# Fitting a Minibinder to a DUF3848 Protein

How can a small protein cover a surface where oily side chains lie right beside charged ones? Burying a nonpolar group is usually favorable, but burying a charge means stripping away its water, and that cost has to be repaid. This was the problem posed by a largely helical site on a DUF3848 domain-containing protein from Eubacteriales.

The target sequence was: MTGRECFLAAMNLLGEQEESAAYYEQFACGALNQLLANCLREINALRQAAGQEELRVSPQIQALEDALEADEAMVRECFPYGLAALLICDDDREKFNWLGTEFAMRLDRHCPAAQFAVKELY

The starting minibinder, 64 residues long, was: MSEKEIRMAVAANFFIFMYRKRAADGLSGQMNFIPTDKEYDEAYEYFKSIGLEEPFVKFIKWLQ

Computed backbone of the complex, before any changes:
């Protein structure tokens, strides 16, 4: 999934077109790079499951045309919600909460947080 | 960095902080990210450690 594809999906979730989309577009790369940085643990868990080495630093994009370098299914299902929430994080708090909840639930489906807390059994 | 960009950084860090905390405790699928007092204190210390405690307090006031 490219950053552009994710941005268009986020605009559809927000119901934004043309003029409003142009406003949000200027923040989209930064917001996606925040998601990639904050999801590095989940990215690495999915990389390990695919037999890949862990990344020491999060992947980043320089333009929306760049690919989001993380598990395709996870990014396609989760990142549009996370991006939409970040783009409105100073505006509609109810939509922010809805989109953030969707992002978190979908992320947990792909990379269950409980796997990192199993040590409580001991 | 603009104020919007700082806000987005705070929001992204907070989502993941709360997601990891609640999902690990078996509390996935919350309707909103209003923290408990304990969650707020833990989040505040995290944001203080990265120099974002003031934007975090402002963000939480908006969120409530």
């Amino acid at each position: 999934m490219t950053g552009r594809e994710c941005f268009l999906a986020a605009m559809n979730l927000l119901g934004e077109q043309e003029e409003s989309a142009a406003y949000y577009e200027q923040f989209a790369c930064g917001a996606l790079n925040q998601l990639l940085a904050n999801c590095l643990r989940e990215i690495n868990a999915l990389r390990q499951a695919a037999g890949q080495e862990e990344l020491r630093v999060s992947p980043q994009i320089q333009a929306l045309e760049d690919a989001l370098e993380a598990d395709e299914a996870m990014v396609r299902e989760c990142f549009p919600y996370g991006l939409a929430a970040l783009l409105i994080c100073d505006d509609d708090r109810e939509k922010f909460n809805w989109l953030g909840t969707e992002f978190a639930m979908r992320l947990d489906r792909h990379c269950p947080a409980a796997q990192f807390a199993v040590k409580e059994l001991y | 960095m603009s104020e919007k960009e700082i806000r987005m950084a705070v929001a992204a860090n907070f989502f993941i902080f709360m997601y990891r905390k609640r999902a690990a405790d078996g509390l996935s699928g919350q309707m909103n990210f209003i923290p408990t007092d304990k969650e707020y204190d833990e989040a505040y210390e995290y944001f203080k450690s990265i120099g974002l405690e003031e934007p975090f307090v402002k963000f939480i006031k908006w969120l409530q």

All the structures here were computed, so every effect on binding is a prediction rather than a measurement.

The binder laid its first helix across the site, with further contacts from the following loop and its third helix. Each step introduced one or more mutations into the current lead, the best binder up to that point, and was compared with it. Mutations were carried forward only when a variant became the new lead.

## The first helix and the loop beyond it

We began with Ala9→Lys, at a first-helix position that touched target Gln34. Predicted affinity was essentially unchanged, and the starting design remained the lead. Lysine met the same glutamine, so its extra length and charge apparently found little to do.

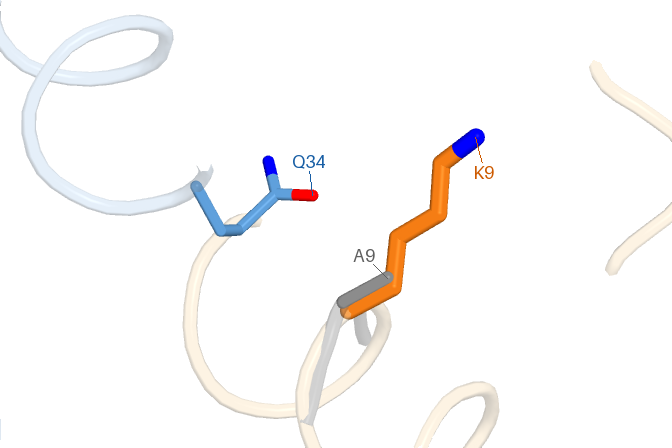
Binder Ala9→Lys is shown beside target Gln34, with the old side chain in gray, the new one in orange and the target in blue. Only one of the repeated predictions is pictured each time, with dashes for its possible hydrogen bonds; only those that persist from model to model count as bonds in the text.

Step 2 was Ala23→Lys, farther along that helix, where alanine rested against target Ala113. Predicted affinity increased, and this variant became the current lead. The lysine formed a salt bridge with target Asp108, hydrogen-bonded to the Cys111 backbone and lay against Gln115. The likely advantage was reach, since a longer side chain could meet surface that alanine could not.

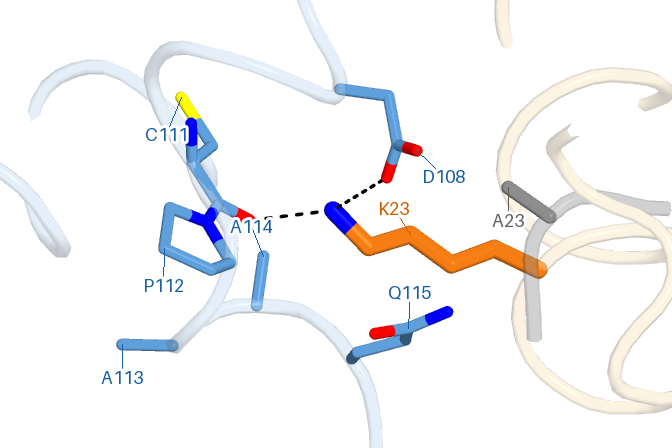
Ala23→Lys is shown with target Asp108, Cys111, Ala113 and Gln115.

In the loop, Ser28→Leu replaced a serine that hydrogen-bonded to target Asp108. This mutation was expected to enhance affinity, and it was kept. Leucine leaned against Asp108, while binder Tyr19 took up a hydrogen bond to that aspartate and binder Met31 reached target Met105. The loop probably buried more surface without depriving the acid of a polar partner.

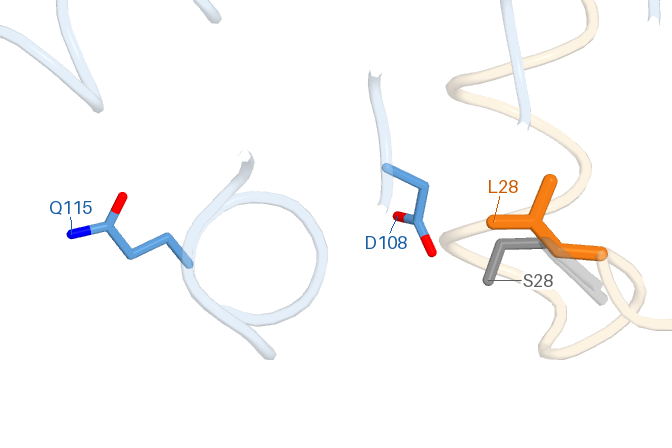
Ser28→Leu is shown with target Asp108 and Gln115.

Step 4, Ala11→Glu, changed a first-helix residue facing target Phe96. Predicted affinity decreased, so alanine stayed. Glutamate touched target Cys89 and Phe96, and the salt bridge to target Asp90 passed from binder Lys4 to Arg7. A carboxylate was plausibly too costly to bury among such nonpolar neighbors.

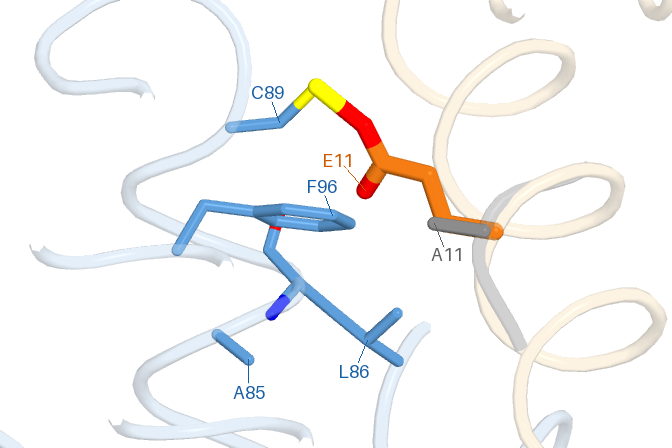
Ala11→Glu is shown among target Ala85, Leu86, Cys89 and Phe96.

Next came Met8→Asp + Ala9→Thr + Met31→Leu. Binder Met8 had nestled among target Phe27, Ala31, Leu86 and Cys89, Ala9 had touched target Gln34, and Met31 in the loop had covered target Thr101 and Met105. Predicted affinity decreased sharply, and the set was dropped. Asp8 only grazed target Ala31 and Leu86, Thr9 hydrogen-bonded to Gln34, and Leu31 retained only Met105. Placing a short acid in a hydrophobic patch was the likeliest cause, although no mutation was isolated.

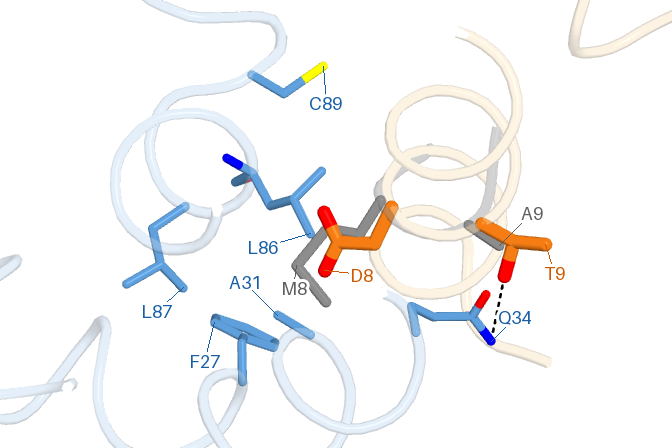
Met8→Asp + Ala9→Thr is shown with target Phe27, Ala31, Gln34, Leu86 and Cys89.

Step 6 combined Glu5→Asp + Phe15→Ile + Leu28→Met. In the first helix, Glu5 had touched target Phe27, and Phe15 had sat against target Ala85, Leu86, Phe96 and Gly100. Leu28 had contacted target Asp108. Together the mutations increased predicted affinity, and all three entered the current lead. Asp5 scarcely reached Phe27, Ile15 met target Phe96 and Phe103, and Met28 added target Met105 while keeping Asp108. A better fit against the aromatic rings or wider coverage by the loop could have helped, but the credit could not be divided.

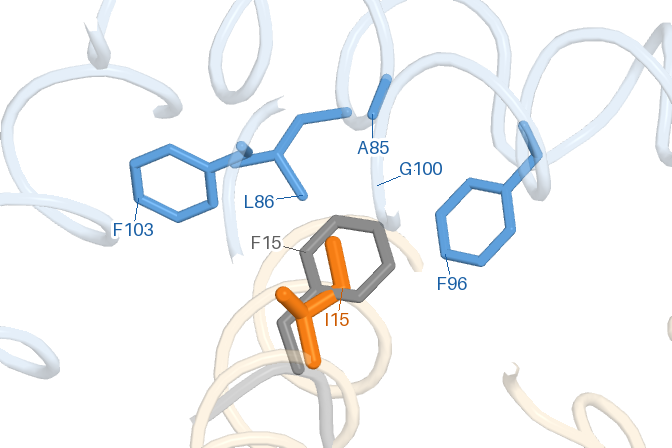
Phe15→Ile is shown among target Ala85, Leu86, Phe96, Gly100 and Phe103.

## The rim and center of the helical contact

Step 7, Lys21→Trp, altered a first-helix residue with no lasting partner on the target. Predicted affinity held about level, leaving the lead as it was. Tryptophan reached target Val118 and Tyr122, but these peripheral contacts seemed to add little.

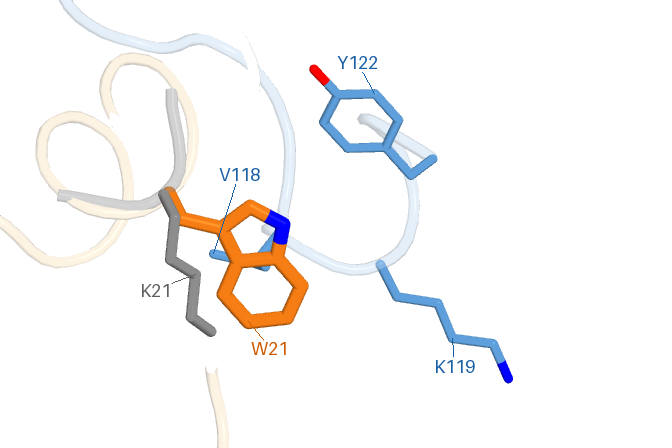
Lys21→Trp is shown with target Val118, Lys119 and Tyr122.

Lys23→Met then replaced the lysine that engaged target Asp108, Cys111 and Gln115. No appreciable change in affinity was expected, and lysine was retained. Methionine lost the salt bridge and hydrogen bond but still lay against Gln115. This suggested that length mattered more than charge at position 23.

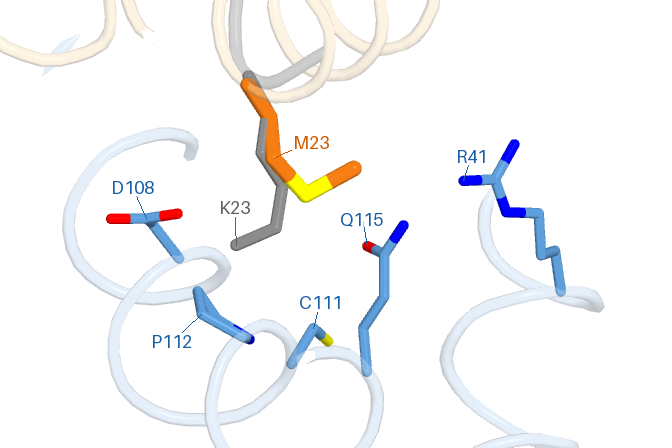
Lys23→Met is shown with target Arg41, Asp108, Cys111 and Gln115.

Step 9 made three first-helix mutations, Arg7→Phe + Ala12→His + Phe17→Tyr. Arg7 had hydrogen-bonded to the target's Cys89 backbone and touched Asp90, Ala12 had sat against target Gln34 and Leu86, and Phe17 had met target Val118. The combination was expected to reduce affinity greatly and was discarded. Phe7 kept only Asp90, Tyr17 had no consistent partner, and His12 contacted target Leu35 and Leu86 and hydrogen-bonded to Asn38. Crowding at position 12 was one possibility, since binder residues 8, 9 and 16 all lost contacts, but the other mutations may have contributed.

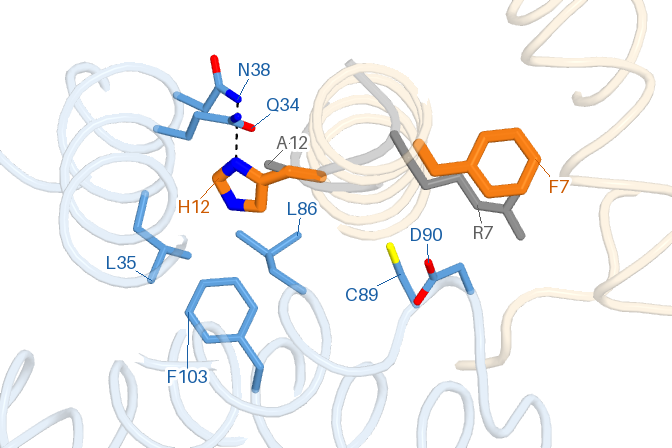
Arg7→Phe + Ala12→His is shown with target Gln34, Leu35, Asn38, Leu86, Cys89 and Asp90.

Step 10 was Lys4→Leu + Met28→Asn + Gln64→Asp. Early in the first helix, Lys4 had touched target Phe27, formed a salt bridge with Asp90 and hydrogen-bonded to the Leu87 backbone. Met28 had covered target Met105 and Asp108, and the terminal Gln64 had hydrogen-bonded through its backbone to target Arg93. Predicted affinity decreased, and the lead stood. Leu4 stayed against Phe27 and Asp90 without either polar bond, Asn28 hydrogen-bonded to Asp108 but lost Met105, and Asp64 preserved the backbone bond. The losses at positions 4 and 28 were both plausible causes.

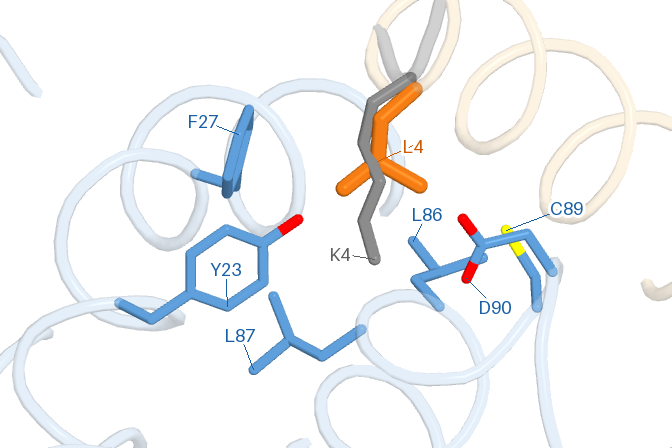
Lys4→Leu is shown with target Tyr23, Phe27, Leu87 and Asp90.

Met8→Ile + Ala9→Leu + Phe33→Leu followed. In the current lead, Met8 touched target Phe27, Ala31 and Leu86, Ala9 touched target Gln34, and the loop's Phe33 lay over target Gly100 and Thr101. Predicted affinity hardly moved, so none was adopted. Ile8 and Leu9 kept the same partners, while Leu33 contacted target Phe96, Asn97 and Gly100, with a backbone hydrogen bond to Asn97. These positions appeared to tolerate exchanges among nonpolar side chains.

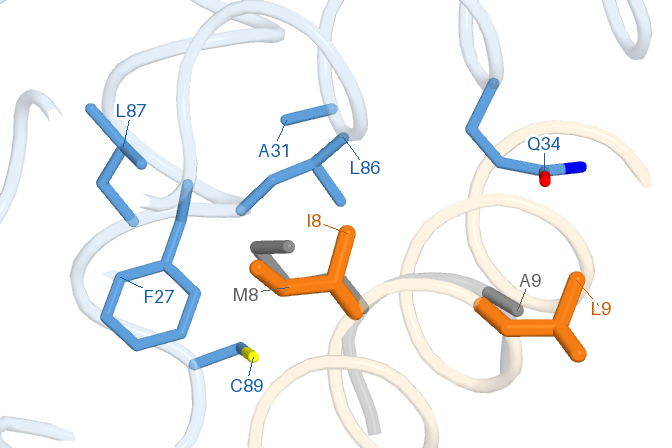
Met8→Ile + Ala9→Leu is shown with target Phe27, Ala31, Gln34 and Leu86.

Step 12 spanned the first helix with Asp5→Trp + Arg20→Ser + Lys21→Leu. Asp5 had brushed target Phe27, and Lys21 had no regular partner. Arg20 had formed a salt bridge with target Glu42, hydrogen-bonded to the Asn38 backbone and touched both Val118 and the similarly charged Arg41. This set was expected to reduce affinity and was not kept. Trp5 met target Phe27 and Gly30, Leu21 stayed unengaged, and Ser20 only skimmed target Ala117 and Val118. Losing the arginine's network probably outweighed any gain, though that mutation was not tested alone.

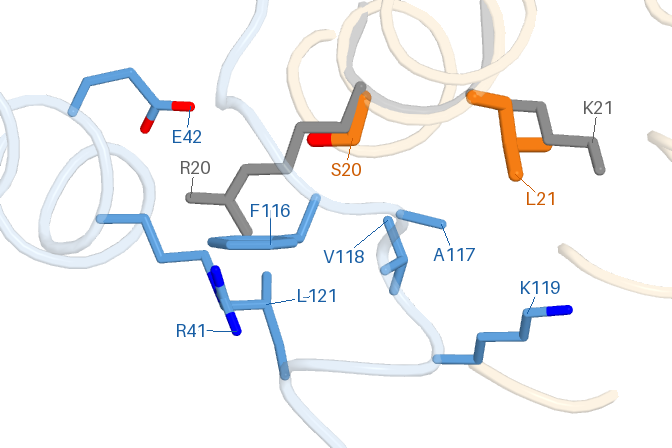
Arg20→Ser + Lys21→Leu is shown with target Arg41, Glu42, Ala117 and Val118.

## The supporting helices and the nonpolar contacts

Step 13, Glu42→Leu, changed the binder's own Glu42, a second-helix residue that made no sustained contact with the target. Predicted affinity remained about the same, and glutamate stayed. Leucine made only glancing contact with target Tyr122, presumably too little to matter.

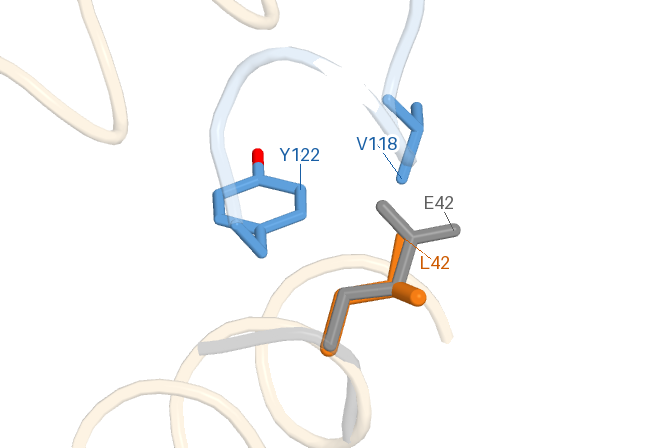
Binder Glu42→Leu is shown with target Val118 and Tyr122.

Then came Ala12→Lys + Asn32→Asp + Glu42→Val. Ala12 had faced target Gln34 and Leu86, Asn32 in the loop had grazed target Thr101, and binder Glu42 had been unengaged. A large decrease in predicted affinity kept this variant from becoming the lead. Lys12 added a hydrogen bond to target Asn38, Asp32 lightly touched target Asn97 and Thr101, and Val42 found no partner. Binder Ile16 also lost target Cys39 and Phe103. As with histidine, a bulky residue at position 12 may have disturbed the helix's seating, though the accompanying mutations again left room for doubt.

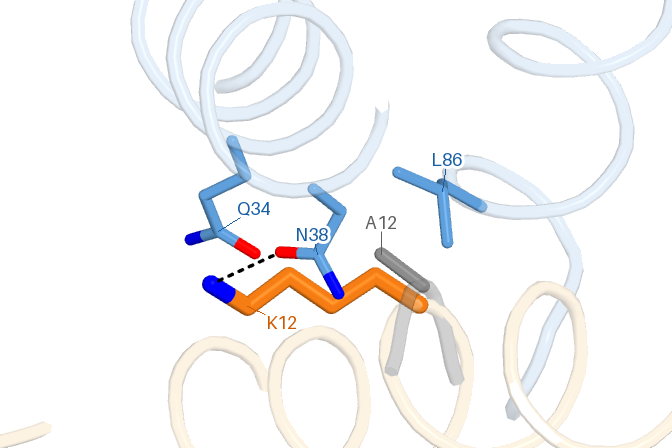
Ala12→Lys is shown with target Gln34, Asn38 and Leu86.

Step 15, Phe33→His, exchanged the loop ring lying over target Gly100 and Thr101. Predicted affinity decreased, so phenylalanine remained. Histidine kept Gly100 and made a backbone hydrogen bond to target Asn97, while binder Trp62 lost contact with target Asp91. Leucine had made the same backbone bond in a variant that held level, which pointed to histidine's greater polarity as the likely drawback.

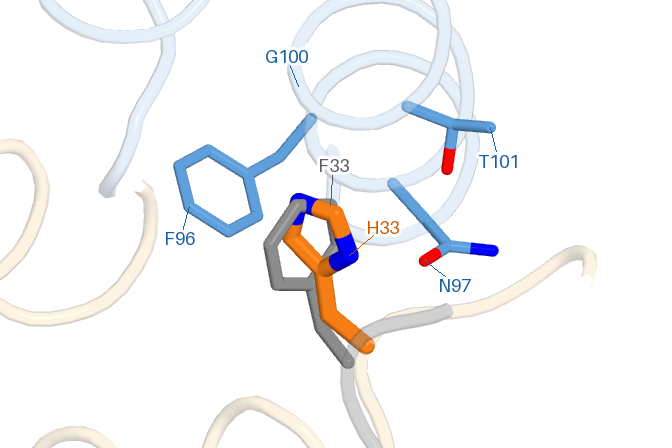
Phe33→His is shown with target Phe96, Asn97, Gly100 and Thr101.

Step 16 joined Met8→Ile + Lys21→Arg + Phe59→Val. Met8 had contacted target Phe27, Ala31 and Leu86, Lys21 had been free, and Phe59 in the third helix had touched target Phe96. Expected affinity was comparable to that of the current lead, which stayed in place. Ile8 preserved its partners, while neither Arg21 nor Val59 held on to the target. The Phe59 contact seemed dispensable here, perhaps because binder Phe33 now reached Phe96.

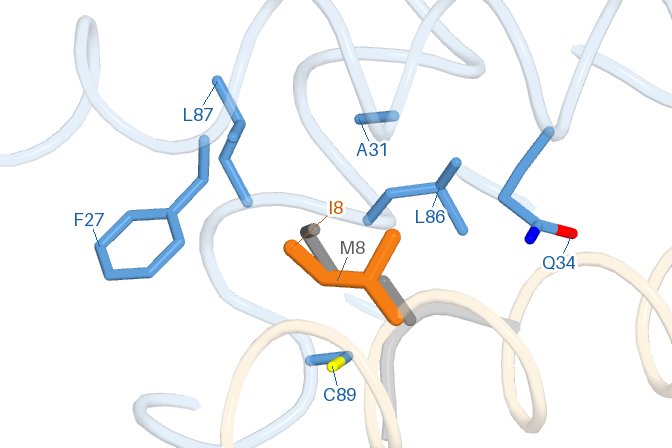
Met8→Ile is shown with target Phe27, Ala31, Leu86 and Cys89.

Ile16→Val shortened a first-helix side chain that touched target Asn38, Cys39 and Phe103. The mutation left predicted affinity roughly unchanged and was not carried forward. Valine retained only Asn38, suggesting that the other contacts contributed little on their own.

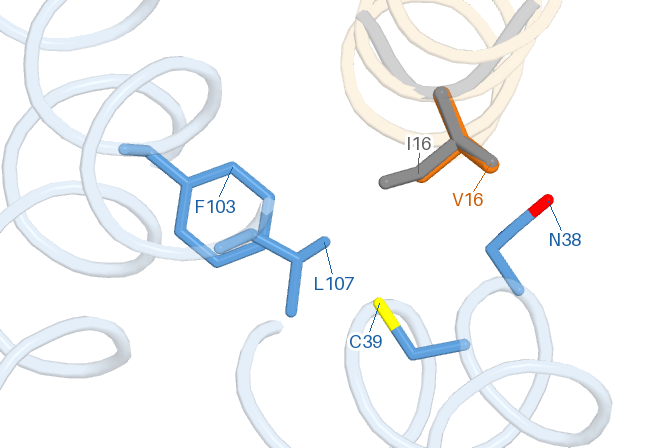
Ile16→Val is shown with target Asn38, Cys39, Phe103 and Leu107.

Step 18 tested Met8→Ile alone, where methionine lay against target Phe27, Ala31 and Leu86. There was no clear shift in predicted affinity, and methionine stayed. Isoleucine touched the same residues, consistent with a patch that responded more to hydrophobic bulk than to exact shape.

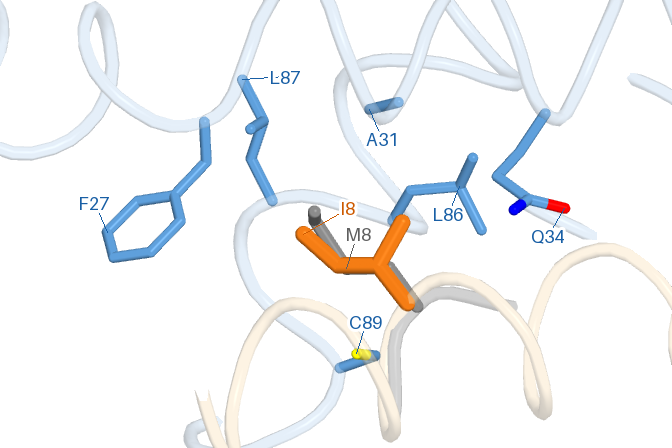
Met8→Ile is shown among target Phe27, Ala31, Gln34, Leu86, Leu87 and Cys89.

## The interface as a whole

The best design was the lead from step 6, whose predicted affinity was far higher than that of the start. It carried Glu5→Asp + Phe15→Ile + Ala23→Lys + Ser28→Met, and its interface was modeled with confidence.

Its sequence was: MSEKDIRMAVAANFIIFMYRKRKADGLMGQMNFIPTDKEYDEAYEYFKSIGLEEPFVKFIKWLQ

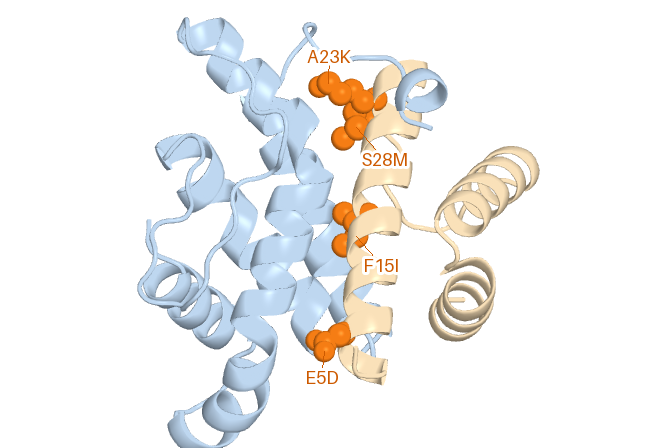
The whole final complex is shown with the target in pale blue, the binder in pale orange and the side chains that differ from the start as orange spheres.

What did this target want from a binder? The predictions favored a nonpolar face on the first helix: methionine or isoleucine at position 8, small alanines at 11 and 12, and isoleucine or valine at 16. Isoleucine at 15 met target Phe96 and Phe103, though it was only tested in combination. In the loop, they favored leucine or methionine at 28 and a hydrophobic residue at 33. Position 23 benefited from a long side chain, charged or not, that reached target Gln115.

Around that face, the favored design kept binder Lys4 and Arg7 near target Asp90 and neighboring backbone groups, and binder Arg20 paired with target Glu42. The support for all three came from combined mutations. Binder Trp62 covered target residues 89 to 93 and Phe96, but was never varied.

The predictions argued against acids at binder positions 8 and 11, bulky residues at 12, short polar residues at 28 and histidine at 33, with the warnings at 8 and 12 resting on combined mutations. Substitutions at binder positions 9, 21 and 42 brought no predicted gain, even when they added contacts.